# Designing a minibinder against a response regulator receiver protein

The target is a response regulator receiver protein from Burkholderiaceae.

Target sequence: MNQIRQLIVVVEDDAGMGRALQRLLTVSGFDILVFDSAEAYVGASRMRVPHCLVLDVQLPGVSGPRLYEQLRYPRPPVVFITSHDDPATRNAVASAGGQELLIKPFVARDLLDAISRVAPDSGTR

Starting minibinder sequence: MSKFNLDNTLVWSEDVSKEEIEEALKRFAKRYAGKRLRIFFFDKNDKEKTVYGKIEIVDGKVIVTIEQ

Predicted complex (target, then binder):
Amino acid sequence: MNQIRQLIVVVEDDAGMGRALQRLLTVSGFDILVFDSAEAYVGASRMRVPHCLVLDVQLPGVSGPRLYEQLRYPRPPVVFITSHDDPATRNAVASAGGQELLIKPFVARDLLDAISRVAPDSGTR
Amino acid sequence: MSKFNLDNTLVWSEDVSKEEIEEALKRFAKRYAGKRLRIFFFDKNDKEKTVYGKIEIVDGKVIVTIEQ
Repeated sequence: MNQIRQLIVVVEDDAGMGRALQRLLTVSGFDILVFDSAEAYVGASRMRVPHCLVLDVQLPGVSGPRLYEQLRYPRPPVVFITSHDDPATRNAVASAGGQELLIKPFVARDLLDAISRVAPDSGTR
Repeated sequence: MSKFNLDNTLVWSEDVSKEEIEEALKRFAKRYAGKRLRIFFFDKNDKEKTVYGKIEIVDGKVIVTIEQ
């Protein structure tokens, strides 16, 4: 049975990282939308429910963990990405309810595996 | 489309310098010692870029070589 392309939403202010994620996730079989701020994502409320969010921790304005805290439940699964591996970042991610954090630069497989862990493909009931 | 080796491709940000690549590859030393990594990114002109690096550990010292 063929599956519908699942939507990954990326929130990342670094244009090069956003393009690289778009390329990686497209060739991996996803539909992708990339937003350069938390505010832009919130303002685009007419899209499909994401299969998974990929959020940069360090965003201008509202941070990735802060954005995830503000989302209406039930929230899509999330993978966080960051340039900083420190206790404050890990604590912010955990407090927001995130269980996956990748440090930039990351291995392409590790991102796809993290998405699979938080948002497994399963048959619907 | 580019050939994408998921296990040996690092995904990174815009306009990565050689020095930044060298420092980051040290973080991968244990996982990729003796192996070749592809660093994949887009420059400020939206052009896809690839750089290759090798990581070796010799007497506990990490040696990184960036290929032209």

All structures and binding changes described here are a computer model's predictions, not experimental observations.

## The N-terminal loop and the third strand

The first design mutates F to L at position 4, which likely disfavors complex formation. In the binder's N-terminal loop, F4 rests against L24 and V27 of the target. The smaller leucine reaches only L24, so it probably covers less of this hydrophobic patch. Elsewhere, binder D46 loses its packing against target R19. The starting design remains the parent sequence, the best so far and the basis for the next mutation.

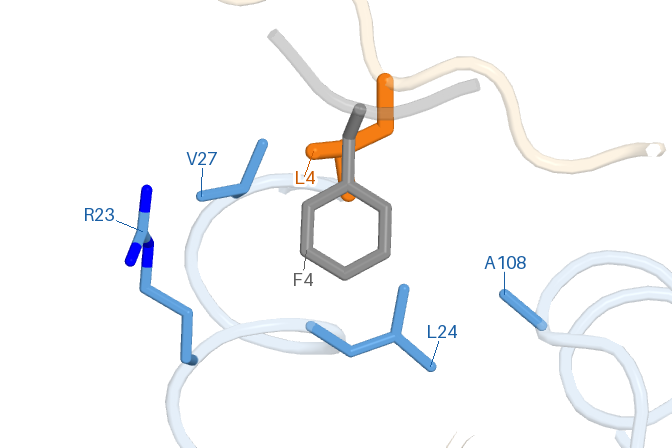
F to L at position 4 near target R23, L24, V27 and A108, with the old side chain gray, the new one orange and target residues blue. Throughout, dashed lines are the polar contacts of just the one model drawn; the discussion ignores those that don't recur across predictions.

Changing D to G at position 46, in the binder's third strand, has a neutral predicted influence on binding. D46 lies against target R19 and forms a salt bridge with it, whereas glycine hardly makes contact. The ion pair appears to add little, perhaps because water solvates the separate charges well. The parent sequence keeps D46.

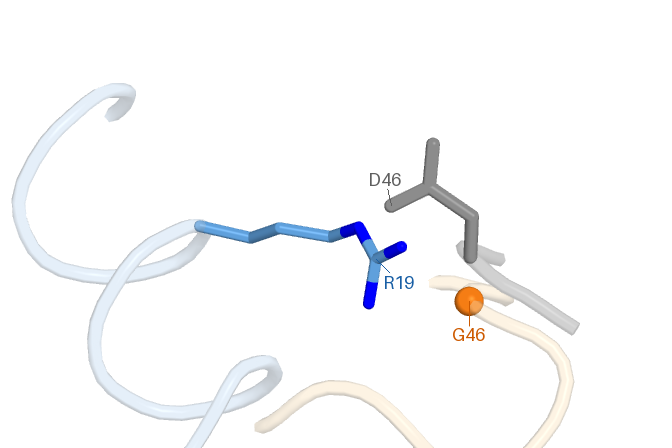
D to G at position 46, beside target R19.

## The first strand and the loop that follows

In the model, L to M at position 10 seems unfavorable to binding. L10, in the binder's first strand, contacts target P105 and V107, but methionine retains only P105. Other contacts also disappear: binder V11 with target A20, binder F28 with target P105, and the hydrogen bond from binder R27 to the target's K104 backbone. A flexible, unbranched chain may support this region less well than leucine, which stays.

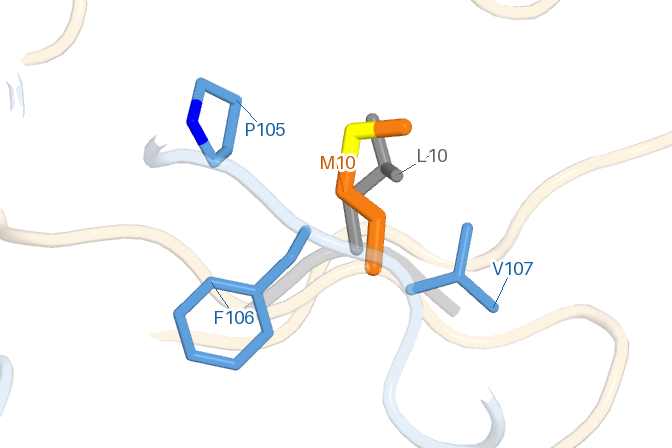
L to M at position 10, with target P105, F106 and V107.

Replacing V with I at position 11 is predicted to make the binder stickier toward the target. V11 touches target A20, F106 and A108 and shares a backbone hydrogen bond with F106. Isoleucine preserves all of this and also reaches M17 and L24. Its extra carbon plausibly fills more of the hydrophobic space, while its beta-branched shape still suits a strand. I11 enters the parent sequence.

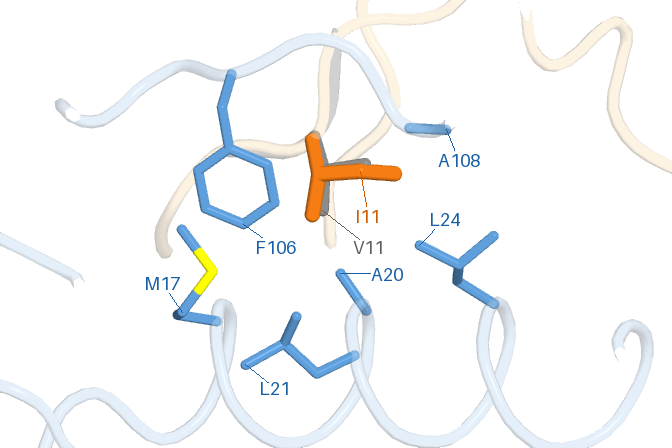
V to I at position 11, among target M17, A20, L21, L24, F106 and A108.

According to the model, S to P at position 13 likely enhances binding. In the loop after the first strand, serine only brushes target D14 and M17. Proline settles against M17 and K104, and binder F42 gains contact with target G16. The ring offers a nonpolar surface and restricts the backbone, and either property could help. P13 is carried forward alongside I11.

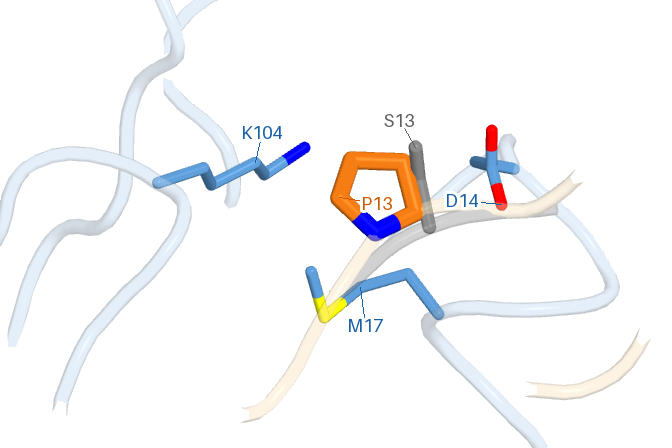
S to P at position 13, near target D14, M17 and K104.

The mutation of E to A at position 14 likely disfavors complex formation. Binder E14 lies against target D14 and G16, hydrogen bonding to D14 through its own backbone and to the backbone of G16 through its side chain. Alanine only grazes this area, and binder F42 loses its contact with G16. These interactions apparently outweigh any repulsion between the glutamate and target D14, and E14 is retained.

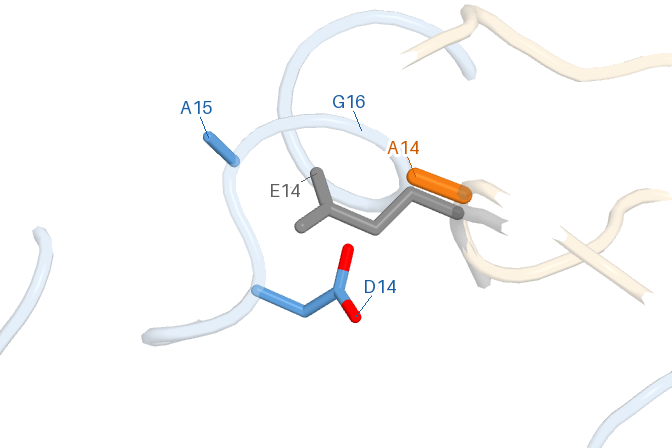
E to A at binder position 14, with target D14, A15 and G16.

Changing L to A at position 10 strongly disfavors predicted binding. In the current parent sequence, L10 nestles against target F106 and V107. The model cannot place the alanine variant on the target with confidence, so its contacts are unknown. Together with the methionine result, this suggests that the site needs both the bulk and the branched shape of leucine. L10 stays.

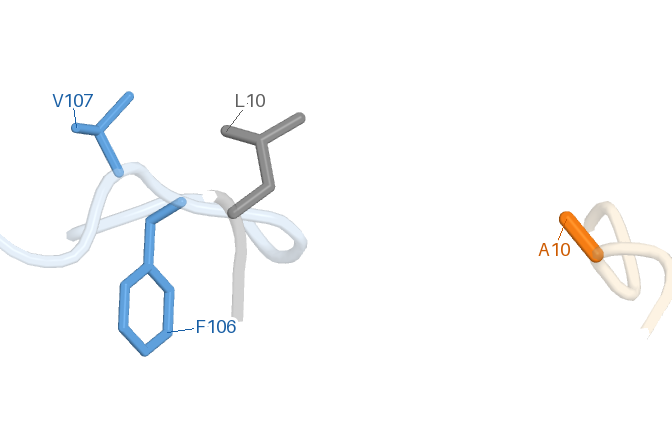
L to A at position 10, with the variant overlaid on the parent's pose beside target F106 and V107.

## Charged and aromatic side chains across the interface

When placed in the parent sequence, D to A at position 7 appears highly unfavorable to binding in the model. D7, in the binder's N-terminal loop, forms a salt bridge with target R109. Alanine has no charge and makes only glancing contact with V107 and R109. Unlike the pair at position 46, this one seems essential, possibly because it secures the loop leading into the first strand. D7 is kept.

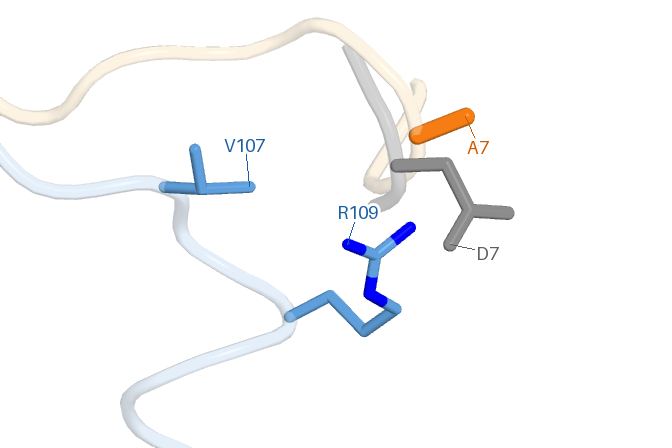
D to A at position 7, near target V107 and R109.

Replacing W with F at position 12 renders the binder stickier in the prediction. Both aromatic rings lie against target P105 from the first strand, so the contacts do not explain the gain. The smaller ring may simply fit more comfortably. F12 joins I11 and P13 in the parent sequence.

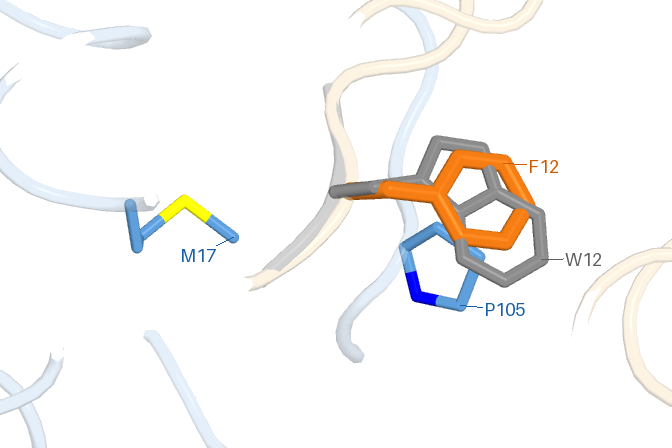
W to F at position 12, with target M17 and P105.

The model indicates that E to S at position 48 likely has no effect on binding. E48, in the binder's third strand, forms a salt bridge with target R23, which the short, neutral serine scarcely reaches. As at position 46, a charge pair on this strand looks dispensable. With no gain, the parent sequence is unchanged.

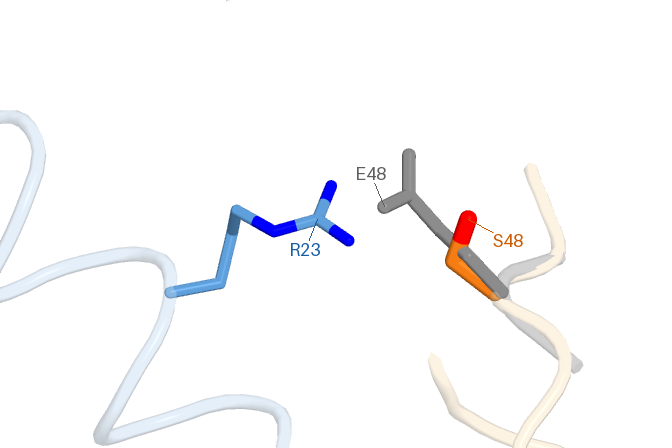
E to S at position 48, beside target R23.

Mutating F to N at position 42 likely disfavors complex formation by a wide margin. From the binder's second strand, F42 covers G16, R19 and A20 on a target helix, while asparagine contacts only R19. Glycine and alanine leave a shallow surface suited to a broad ring, and a small polar amide probably cannot cover it. F42 stays.

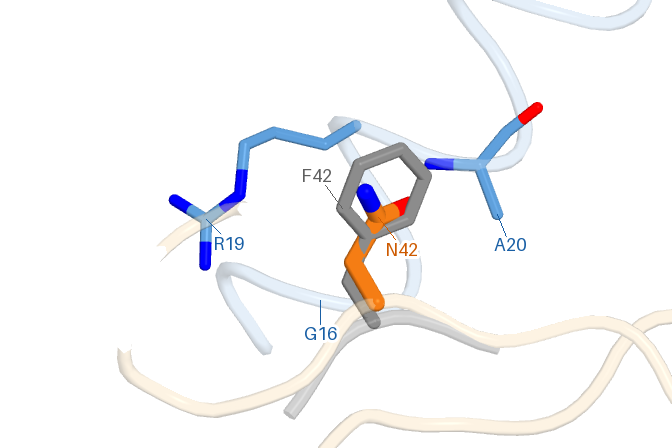
F to N at position 42, facing target G16, R19 and A20.

## Within the N-terminal loop

Changing N to D at position 5 has a neutral predicted influence on binding. Neither residue makes lasting contact with the target, so the added negative charge presumably has no partner to attract or repel. The parent sequence keeps N5.

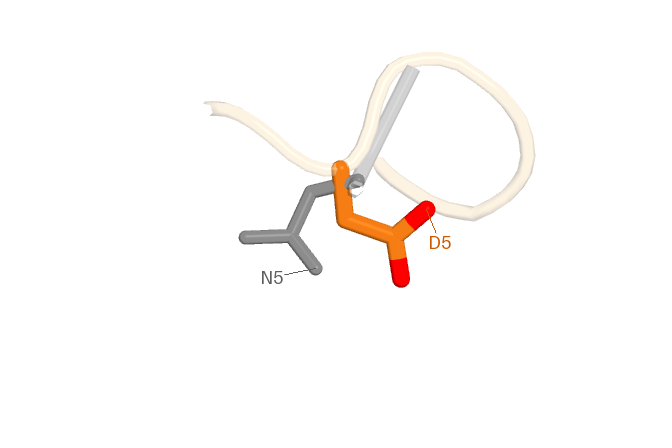
N to D at position 5, with no target residue close enough to be drawn.

It seems from the model that L to P at position 6 is inconsequential for binding. L6 touches target R109 and L112 and shares a backbone hydrogen bond with R109. Proline preserves these interactions and adds contact with A108, without a clear benefit. The site apparently accepts either nonpolar residue while the backbone bond holds, and L6 remains.

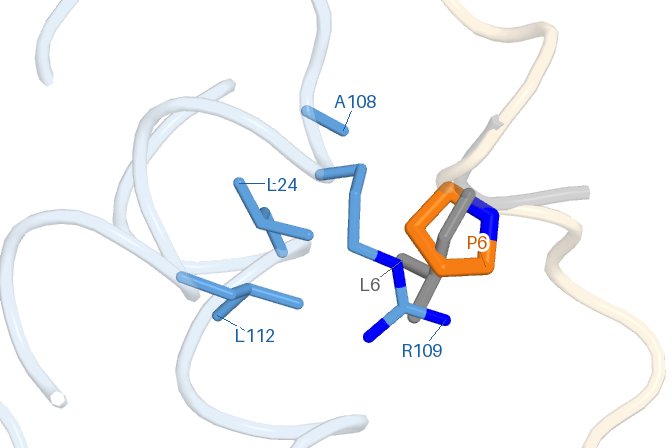
L to P at position 6, near target L24, A108, R109 and L112.

## The strands and their neighboring loop and helix

Reverting I to V at position 11 leaves the binder no more or less sticky in the prediction. Valine keeps the contacts with target M17, F106 and A108 and the backbone bond to F106. It loses L24, and binder L10 loses contact with F106. Isoleucine's earlier advantage thus seems to depend on context: with F12 and P13 present, valine also reaches M17, which it does not in the starting design. I11 is retained.

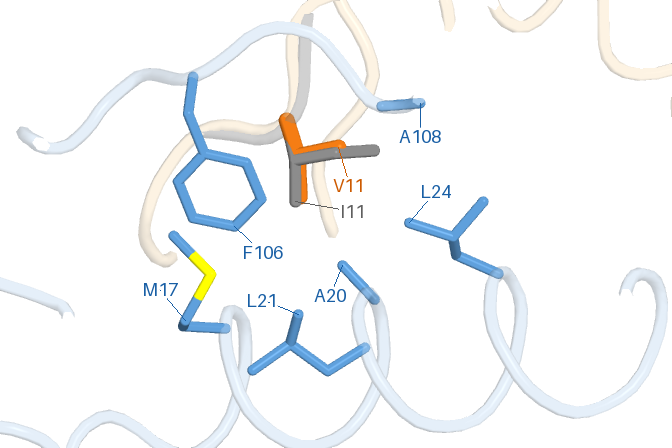
I to V at position 11, among target M17, A20, L21, L24, F106 and A108.

By the model's account, E to D at position 14 likely diminishes binding. The binder's new aspartate still touches target G16, keeps the backbone hydrogen bond to target D14, and remains near that residue's like charge. However, the shorter side chain no longer hydrogen bonds to the G16 backbone. Alanine also lacks this bond, which suggests that glutamate's reach matters more than its charge alone. E14 stays.

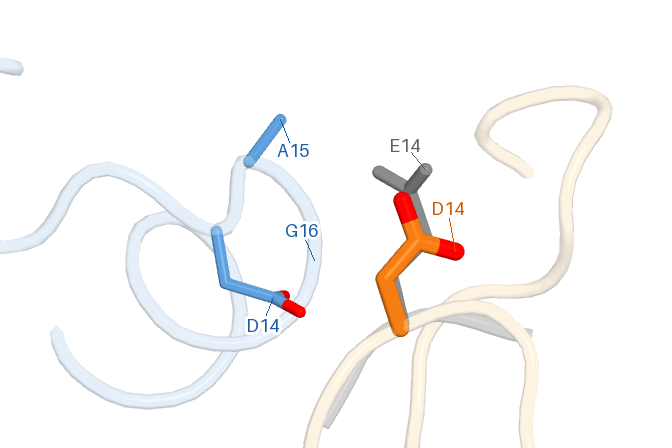
E to D at binder position 14, with target D14, A15 and G16.

Introduced into the current parent sequence, D to G at position 46 likely leaves complex formation unaffected. The salt bridge with target R19 again gives way to marginal contact. The same result in a different background strengthens the inference that this pair contributes little. The mutation is not carried forward.

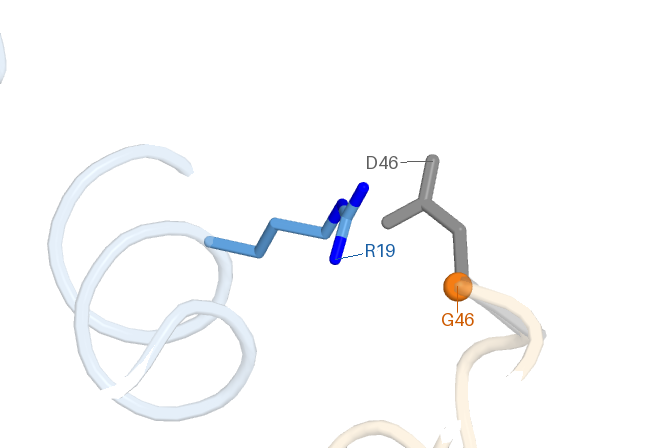
D to G at position 46 in the updated parent sequence, beside target R19.

Changing A to S at position 24, in the binder's first helix, has a neutral influence on modelled binding. Both small side chains sit against target P105, and the added hydroxyl seems neither to obstruct that contact nor to gain a useful partner. The parent sequence keeps A24.

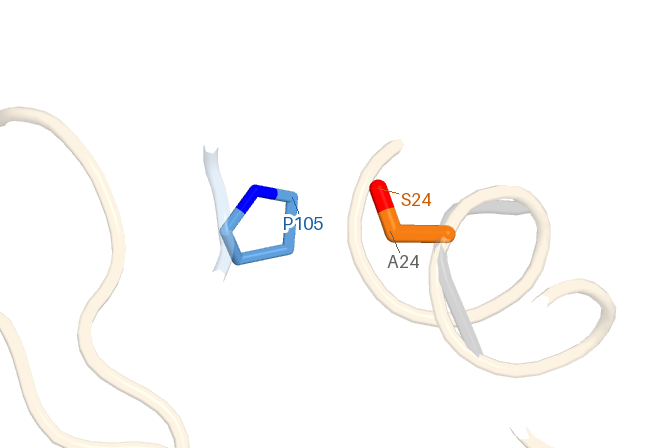
A to S at binder position 24, next to target P105.

In the model, I to F at position 11 appears unfavorable to binding. Phenylalanine keeps target L24, F106 and A108 and the backbone bond to F106, but trades M17 for A20. Elsewhere, binder D7 gains packing against target R109, and binder E14 forms a salt bridge with target R19. These additions do not rescue the design. Since valine and isoleucine both serve here, the rigid ring is probably too large or wrongly shaped. I11 stays.

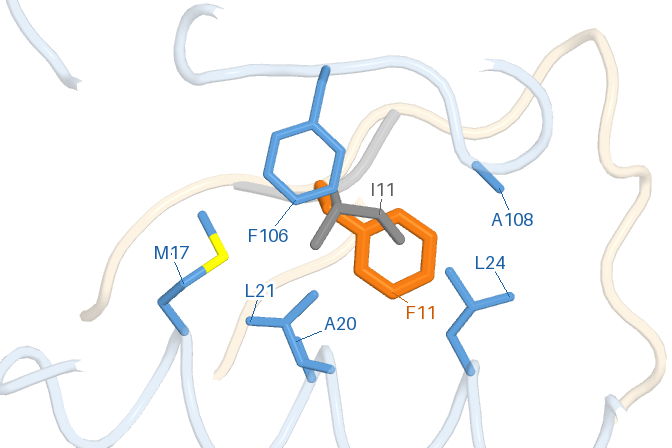
I to F at position 11, among target M17, A20, L21, L24, F106 and A108.

## The complete interface

The best design carries V to I at position 11, W to F at position 12 and S to P at position 13. It is predicted to bind far better than the starting design, and its interface is modelled with confidence.

Final sequence: MSKFNLDNTLIFPEDVSKEEIEEALKRFAKRYAGKRLRIFFFDKNDKEKTVYGKIEIVDGKVIVTIEQ

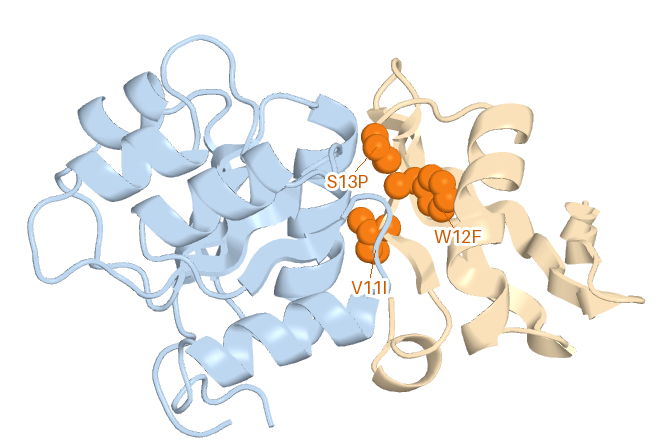
The final complex, with the target pale blue, the binder pale orange and side chains that differ from the start shown as orange spheres.

The predictions favor a binder whose first strand runs along target F106 to R109, with backbone hydrogen bonds from binder positions 6, 9 and 11. This strand prefers leucine at position 10, a beta-branched hydrophobic residue at 11, and phenylalanine over tryptophan at 12. Flanking it, the model favors aspartate at 7 to pair with target R109, proline at 13 against target M17, and glutamate at 14 to reach the target's G16 backbone.

Phenylalanine is favored at position 42, over target G16 and A20, and at position 4, although F4 is not a steady contact in the final model. Binder R27, F28, R31 and Y32 meet the target between I103 and D110, and binder F40 meets target A20 and R23, but their importance is untested. Positions 5, 6, 24, 46 and 48 tolerate the substitutions tried.

The changes to avoid, according to the predictions, are removing the charge at 7, shrinking the side chains at 4, 10, 14 or 42, and placing methionine at 10 or phenylalanine at 11.